The target is a MetA-pathway of phenol degradation protein from Bacteroidota: MNYFNRVLLGTALFMSVLSAKAQETTTPVTKNPPIFMETFAGDRALAYQMIINKKLQSVPKLGFFGVTNIQPEWGEPKMNDYMLQGNITYSIIRGIDLSGGFIWNPIDGIRPSAGVIFSYGNQDLLAVVNPRVDLSKNANFDALALIEYKPKLTGKLNIYTRLQGLYTHNLGYDFHTRSYIMLRAGLTYKDITFGAAANLDWYGPMKTNQNNFGGFVAVNLF

The starting binder is a nanobody: QVQLVESGGGLVQAGGSLRLSCAASGFTSSKRIIWWYRQAPGKEREWVAAIFILDGSTWYADSVKGRFTISRDNAKNTVYLQMNSLKPEDTAVYYCNVVNLGIGSSVRDYWGQGTQVTVSA

Backbone model:
Amino acid sequence: MNYFNRVLLGTALFMSVLSAKAQETTTPVTKNPPIFMETFAGDRALAYQMIINKKLQSVPKLGFFGVTNIQPEWGEPKMNDYMLQGNITYSIIRGIDLSGGFIWNPIDGIRPSAGVIFSYGNQDLLAVVNPRVDLSKNANFDALALIEYKPKLTGKLNIYTRLQGLYTHNLGYDFHTRSYIMLRAGLTYKDITFGAAANLDWYGPMKTNQNNFGGFVAVNLF
Amino acid sequence: QVQLVESGGGLVQAGGSLRLSCAASGFTSSKRIIWWYRQAPGKEREWVAAIFILDGSTWYADSVKGRFTISRDNAKNTVYLQMNSLKPEDTAVYYCNVVNLGIGSSVRDYWGQGTQVTVSA
């Protein structure tokens, strides 16, 4: 079984597990998460990420999920590696949301996108699996998965760990375009998180590796 | 806007050499692959060589390995295909194609008009 089929199988297994966990729990997870903003200073690049994931108070099944990524590389005279993503979400049942919206970057322009967000969370843990496709000719398929684990250490202090992976495959030409693993380990004090970070990237059908190691600071707002 | 222009094609005797150029504009990221394809009359377009601009890695189809060399000049945003020991079966229209692999990228059809290569026996 090739890597693409292994990723599809792994994604399906994660979706089944998260869906089962979401249906079993009656614990309310109703408060909107804060806006997440992270700066990562690494040996190859500076990286910035902002995530907005909000439900409407008056129509709690509707929400907005937005992501900004910016990654200027040291010594690069022109910043050229950034993306905006914005989606409207609709909750079908607890832990399963449909998403539809756009992805934009300056080279390929704006493209419509649709996906499903499978999620589970409690006070210490967040797990998400997000399969998604471009709605374009030569569509990309994305499979995003993340686990964030924040056990309490003392009163206002938590350990922070995060494992995030992406696999992107072009369905039109049938090849791998990008994969990554992102690792974060550190401490959260109130709304500030800081620690060590690693990004491992693989590009193209040949899976050319690029890494970025350093430290990060993140803040939660609102 | 992305634009690709192929050049350098022509008529050459078997055993001869040609160098094709693919001039690319509108790209701002080194995370891209440049592909050379060719299409002979009555046949499907086939891949012949590729280069990943980020690290200079190259790949070749078995039919051209050892005879063709792909290279880059990043200052000029140009990729070259050096074709040596040409055979009549190399006769085709040669196209370059660009795949962007940066953050939020998709695979779009960035093709040039092509350049004709004819190898006479």

The site spans strands and loops. The binder's CDR1 meets the target's acidic Glu73 and Asp81, CDR2 rests on the stretch from Tyr203 to Gln210, and CDR3 reaches target residues including Asn105, Asp108, Arg111, Tyr173 and Phe175.

All structures and binding effects here are computed, not measured. Numbering is sequential along each chain, and mutations are always in the binder.

## Mutant 1

The I33V + L54K + D55G + R108W mutant is predicted to bind far worse than the starting design. Originally, binder Ile33 and Leu54 lie against target Pro205 and Gln210, Asp55 grazes target Thr208, and Arg108 hydrogen-bonds to the backbone of target Asp108. The mutant cannot be placed reliably, so no single lost contact can be blamed.

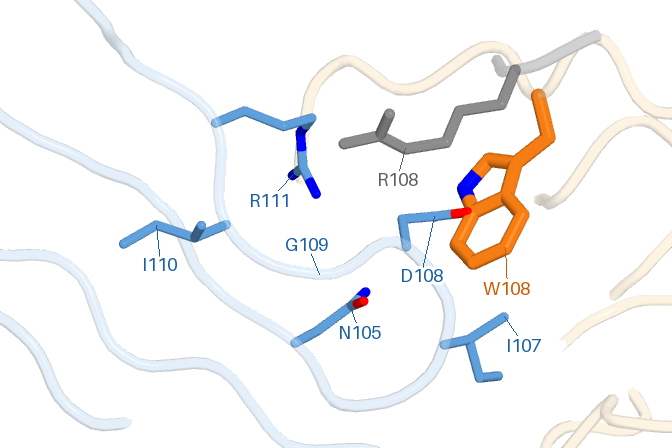
R108W laid onto the earlier pose near target Asp108 and Arg111, with the old side chain gray, the new one orange and target residues blue. Dashes in these pictures mark polar contacts in a single prediction; the text goes by what most predictions agree on, which may be fewer bonds.

## Mutant 2

Comparing S29D + S105F with the running best, still the starting design, the predicted advantage goes to the running best. Binder Asp29 gains a hydrogen bond to target Asn80. Phe105 trades serine's bonds to target Asn105 and Asn140 for packing against target Ile103 and Thr168 and a backbone bond to target Arg111. Neighboring CDR3 hydrogen bonds also disappear, suggesting that the ring unsettles the loop.

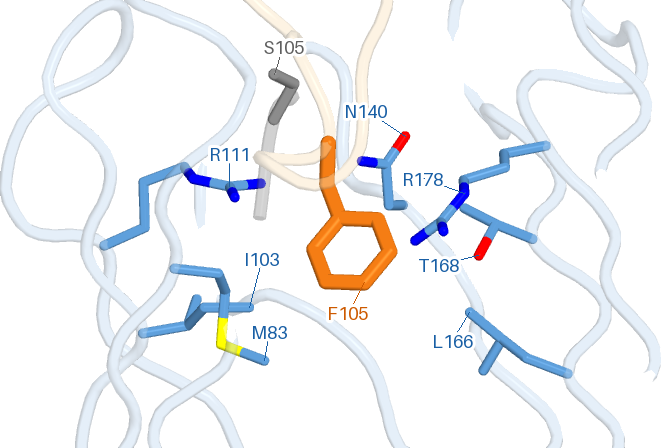
S105F with target Ile103, Arg111, Asn140 and Thr168.

## Mutant 3

Applied to the running best, L101R + Y110N is predicted to disfavor binding. Binder Leu101 sits against target Thr177 and Tyr203, while Tyr110 hydrogen-bonds to target Ile107 and Asp108. The mutant adopts a different pose, in which Arg101 only brushes the target and Asn110 makes no lasting contact. A charge may suit leucine's site poorly, and asparagine lacks tyrosine's reach.

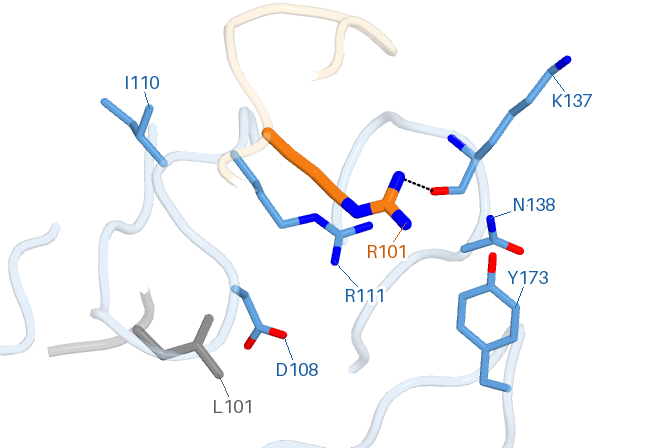
L101R near target Ile110 and Asn138, with the old binder laid onto the new pose.

## Mutant 4

With K31Y + S106P + V107S + D109N, predicted binding moves sharply downward. The mutations remove the charges that pair binder Lys31 with target Glu73 and Asp81, and binder Asp109 with target Lys137. Proline constrains a backbone that bonds to target Asp108, and serine offers target Tyr173 less nonpolar surface than valine. No dependable pose emerges to separate these possible causes.

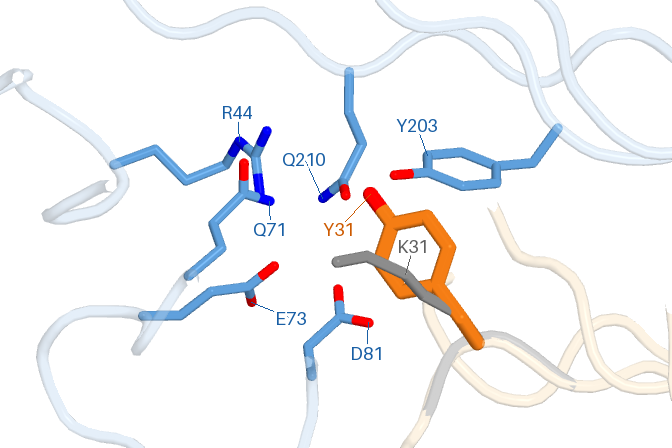
K31Y laid onto the earlier pose, with target Glu73, Asp81 and Tyr203.

## Mutant 5

As far as predicted binding goes, S29A + I103L + G104S + S105L is detrimental. Binder Ile103 nestles among target Asn69, Gln71, Asp81, Tyr82 and Met83, whereas leucine, branched differently, meets Ile70, Gln71 and Asp81. Ser104 and Leu105 find new contacts but give up hydrogen bonds to target Asn105, and Ala29 has no steady partner. Binder Lys31 also loses its salt bridge to target Asp81. The loop's fit probably depends on its exact shape.

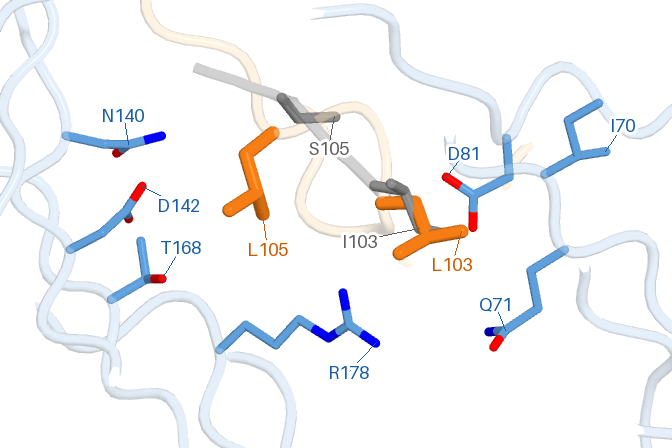
I103L and S105L with target Ile70, Gln71, Asp81 and Arg178.

## Mutant 6

In the F52V + L54M mutant, the modelled interaction is weakened. Binder Phe52 spans target Tyr203 and Thr208, but valine reaches only Thr208. Met54 keeps leucine's contact with target Gln210 and picks up Tyr203, which apparently does not make up for the missing ring.

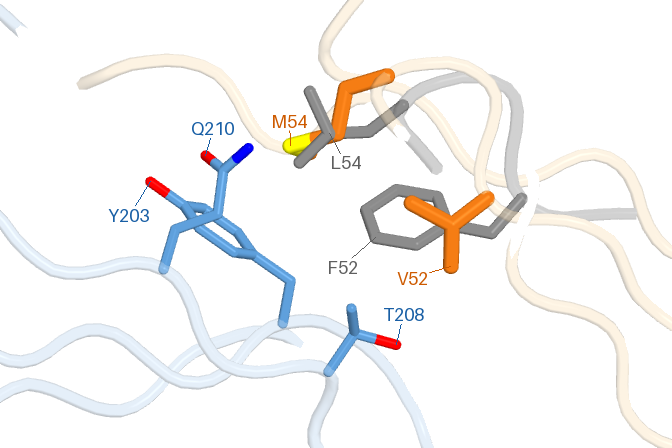
F52V and L54M with target Tyr203, Thr208 and Gln210.

## Mutant 7

The K31D + S105M mutant is expected to bind far worse than the running best. It has no trustworthy pose, so any explanation rests on the old contacts. Binder Asp31 would face target Glu73 and Asp81, turning attraction into repulsion, and Met105 lacks the hydroxyl that bonds to target Asn105.

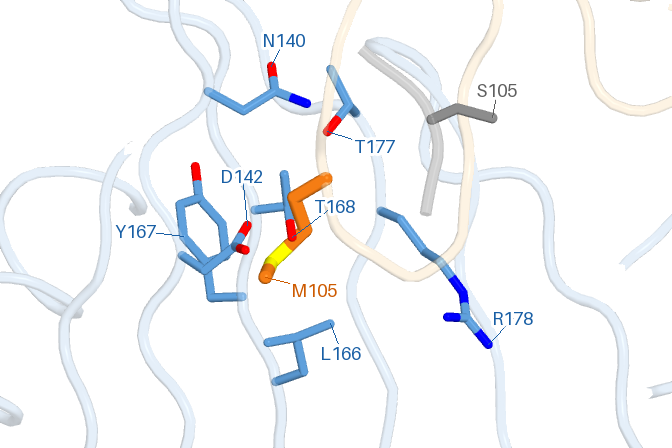
S105M laid onto the earlier pose, with target Asn140, Thr168 and Arg178.

## Mutant 8

Between K31S + V107Y and the running best, the running best has a large predicted advantage. Serine cannot form lysine's salt bridges, and tyrosine may crowd the spot where binder Val107 meets target Asn170 and Tyr173. The mutant's placement is too uncertain to confirm either explanation.

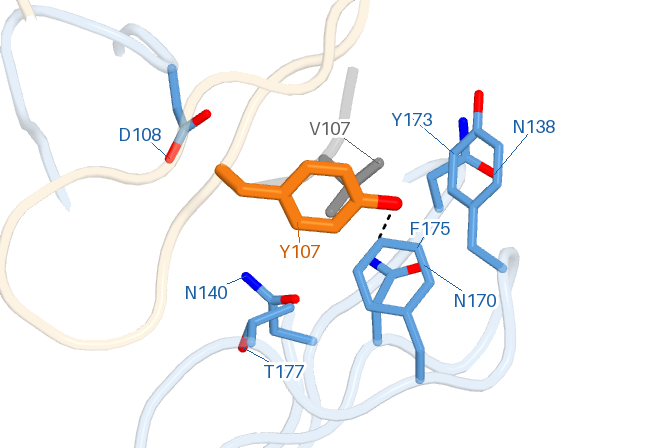
V107Y with target Asn170, Tyr173 and Phe175.

## Mutant 9

Applied to the running best, N97V + D109M favors predicted binding, and both mutations are carried forward. Binder Asp109 forms a salt bridge with target Lys137 and a hydrogen bond to target Tyr173. Met109 instead lies against the rings of target Tyr173 and Phe175, bonding to Tyr173 through its backbone. A flexible nonpolar chain plausibly suits this aromatic patch.

The pose shifts, bringing binder Trp47 onto target Met206 while some CDR3 hydrogen bonds are lost. Neither Asn97 nor Val97 steadily contacts the target, though an indirect contribution is possible.

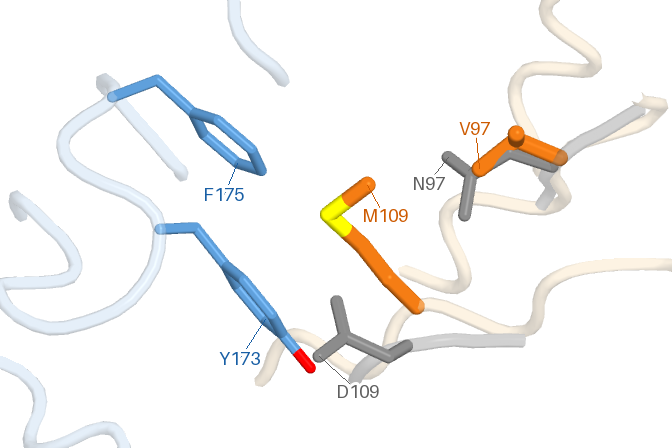
D109M and N97V with target Tyr173 and Phe175, the old binder laid onto the new pose.

## Mutant 10

With K31Y + F52L, computed binding moves downward from the new running best. Binder Tyr31 hydrogen-bonds to target Glu73 and still touches Tyr203, but the salt bridges are gone. Leu52 keeps target Thr208 and loses Gln210. The lost charge, the lost ring at position 52, or both may be responsible.

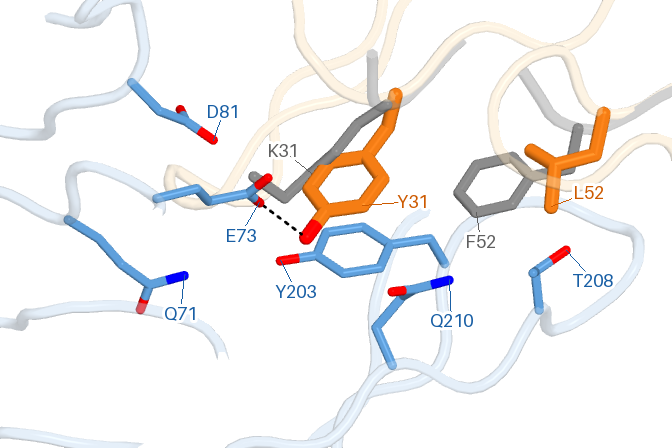
K31Y and F52L with target Glu73, Asp81, Thr208 and Gln210.

## Mutant 11

For predicted binding, R108L + M109F is strongly detrimental. Binder Arg108 now only skims the target, whereas Leu108 sets a nonpolar group against target Asp108. Phe109 retains methionine's aromatic partners but not its backbone bond to target Tyr173. Elsewhere, binder Val99 leaves target Phe175, and Phe52 and Asp55 leave target Gln210. The rigid ring may fit less well, though these contacts do not clearly explain so large a drop.

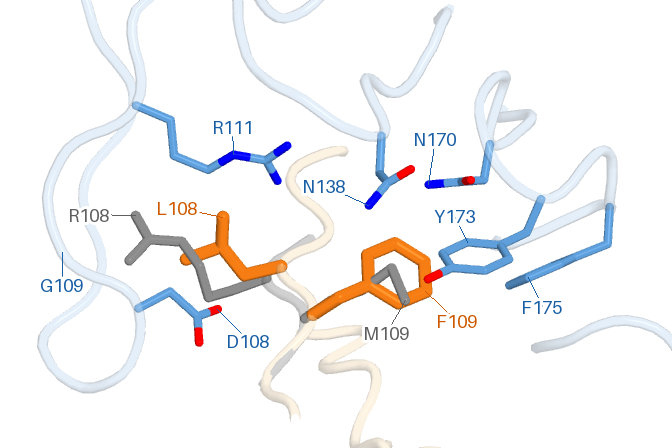
M109F and R108L with target Asp108, Tyr173 and Phe175, the old binder laid onto the new pose.

## Mutant 12

In the V107G + R108K mutant, the modelled interaction is strengthened, making it the running best. Local contacts do not explain this: binder Gly107 gives up most of valine's packing against target Asn170, Tyr173, Phe175 and Thr177, and Lys108 touches as lightly as arginine. Glycine may let the loop relax. Farther away, binder Lys31 gains a hydrogen bond to the backbone of target Gln71.

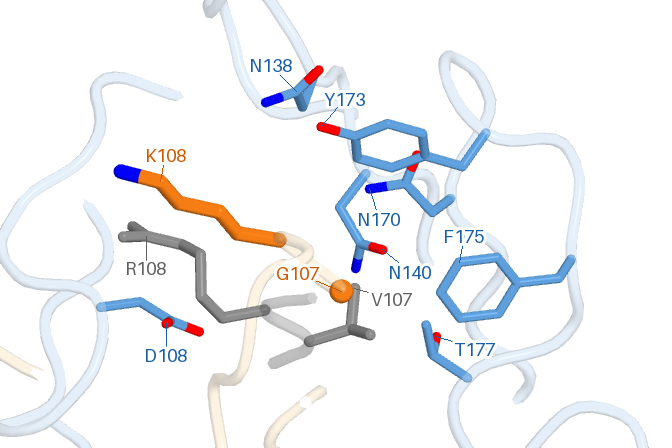
V107G and R108K with target Asp108, Asn170, Tyr173 and Phe175.

## Mutant 13

The F27E + A50Y + L54N + S106D mutant is predicted to bind better, and becomes the running best. Binder Glu27 stays against target Ile107 and exchanges contact with Pro106 for a hydrogen bond to Asn80. Tyr50 covers target Pro205 and Met206, a nonpolar surface that alanine scarcely reaches. Asn54 replaces leucine's packing with a hydrogen bond to target Glu73.

Binder Asp106 keeps serine's backbone bonds but brings a negative charge close to target Asp108, so it may be merely tolerated. No single mutation can take the credit.

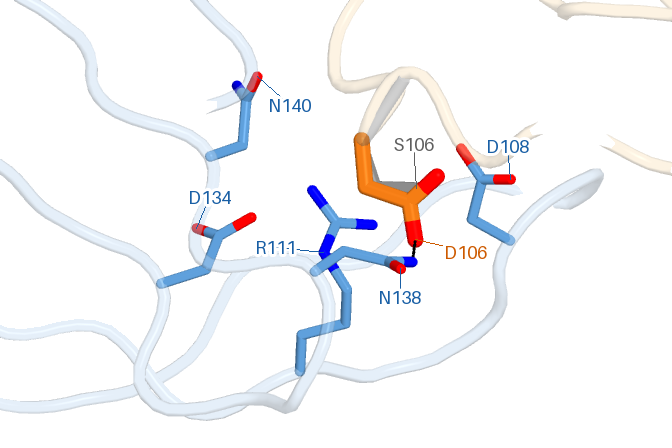
S106D with target Asp108 and Arg111.

## Mutant 14

Setting T28S + S57G against the running best, the predicted advantage lies heavily with the running best. Binder Ser28 bonds to target Lys78 through its backbone where threonine uses its side chain, and Gly57 loses a faint contact with target Thr208. These small changes hardly explain the result alone. However, the pose shifts, separating binder Lys31, Tyr50 and Phe52 from target Asp81, Pro205 and Tyr203, respectively. New CDR3 contacts apparently fail to compensate.

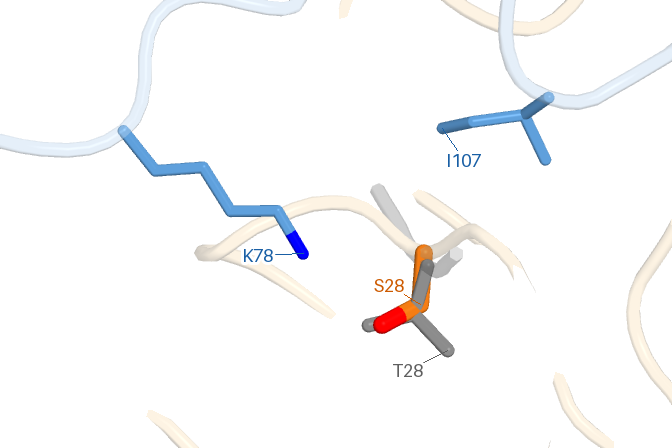
T28S with target Lys78 and Ile107.

## The final design

Mutant 13 is the overall best, predicted to bind far better than the start. It carries F27E + A50Y + L54N + N97V + S106D + V107G + R108K + D109M.

Its sequence is: QVQLVESGGGLVQAGGSLRLSCAASGETSSKRIIWWYRQAPGKEREWVAYIFINDGSTWYADSVKGRFTISRDNAKNTVYLQMNSLKPEDTAVYYCVVVNLGIGSDGKMYWGQGTQVTVSA

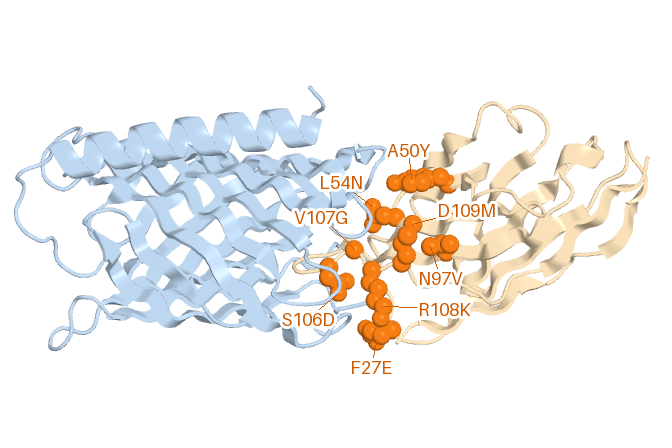
The final complex, with the target pale blue, the binder pale orange and side chains that differ from the start as orange spheres.

## What the target wants

The predictions favor a positive charge at binder position 31, facing target Glu73 and Asp81. They favor aromatic residues at binder positions 50 and 52 against the target's Tyr203 to Gln210 stretch, and hydrogen-bonding side chains at 27, 28 and 54. In CDR3, they favor nonpolar Leu101 and Ile103, small residues at 104 and 105, and flexible Met109 against target Tyr173 and Phe175. Glycine at 107 is favored together with lysine at 108.

The changes to avoid are replacing binder Lys31, shrinking Phe52, enlarging Ser105 and making position 108 hydrophobic. Every mutant that does one of these is predicted to bind worse, although each carries other mutations, so these preferences remain inferences.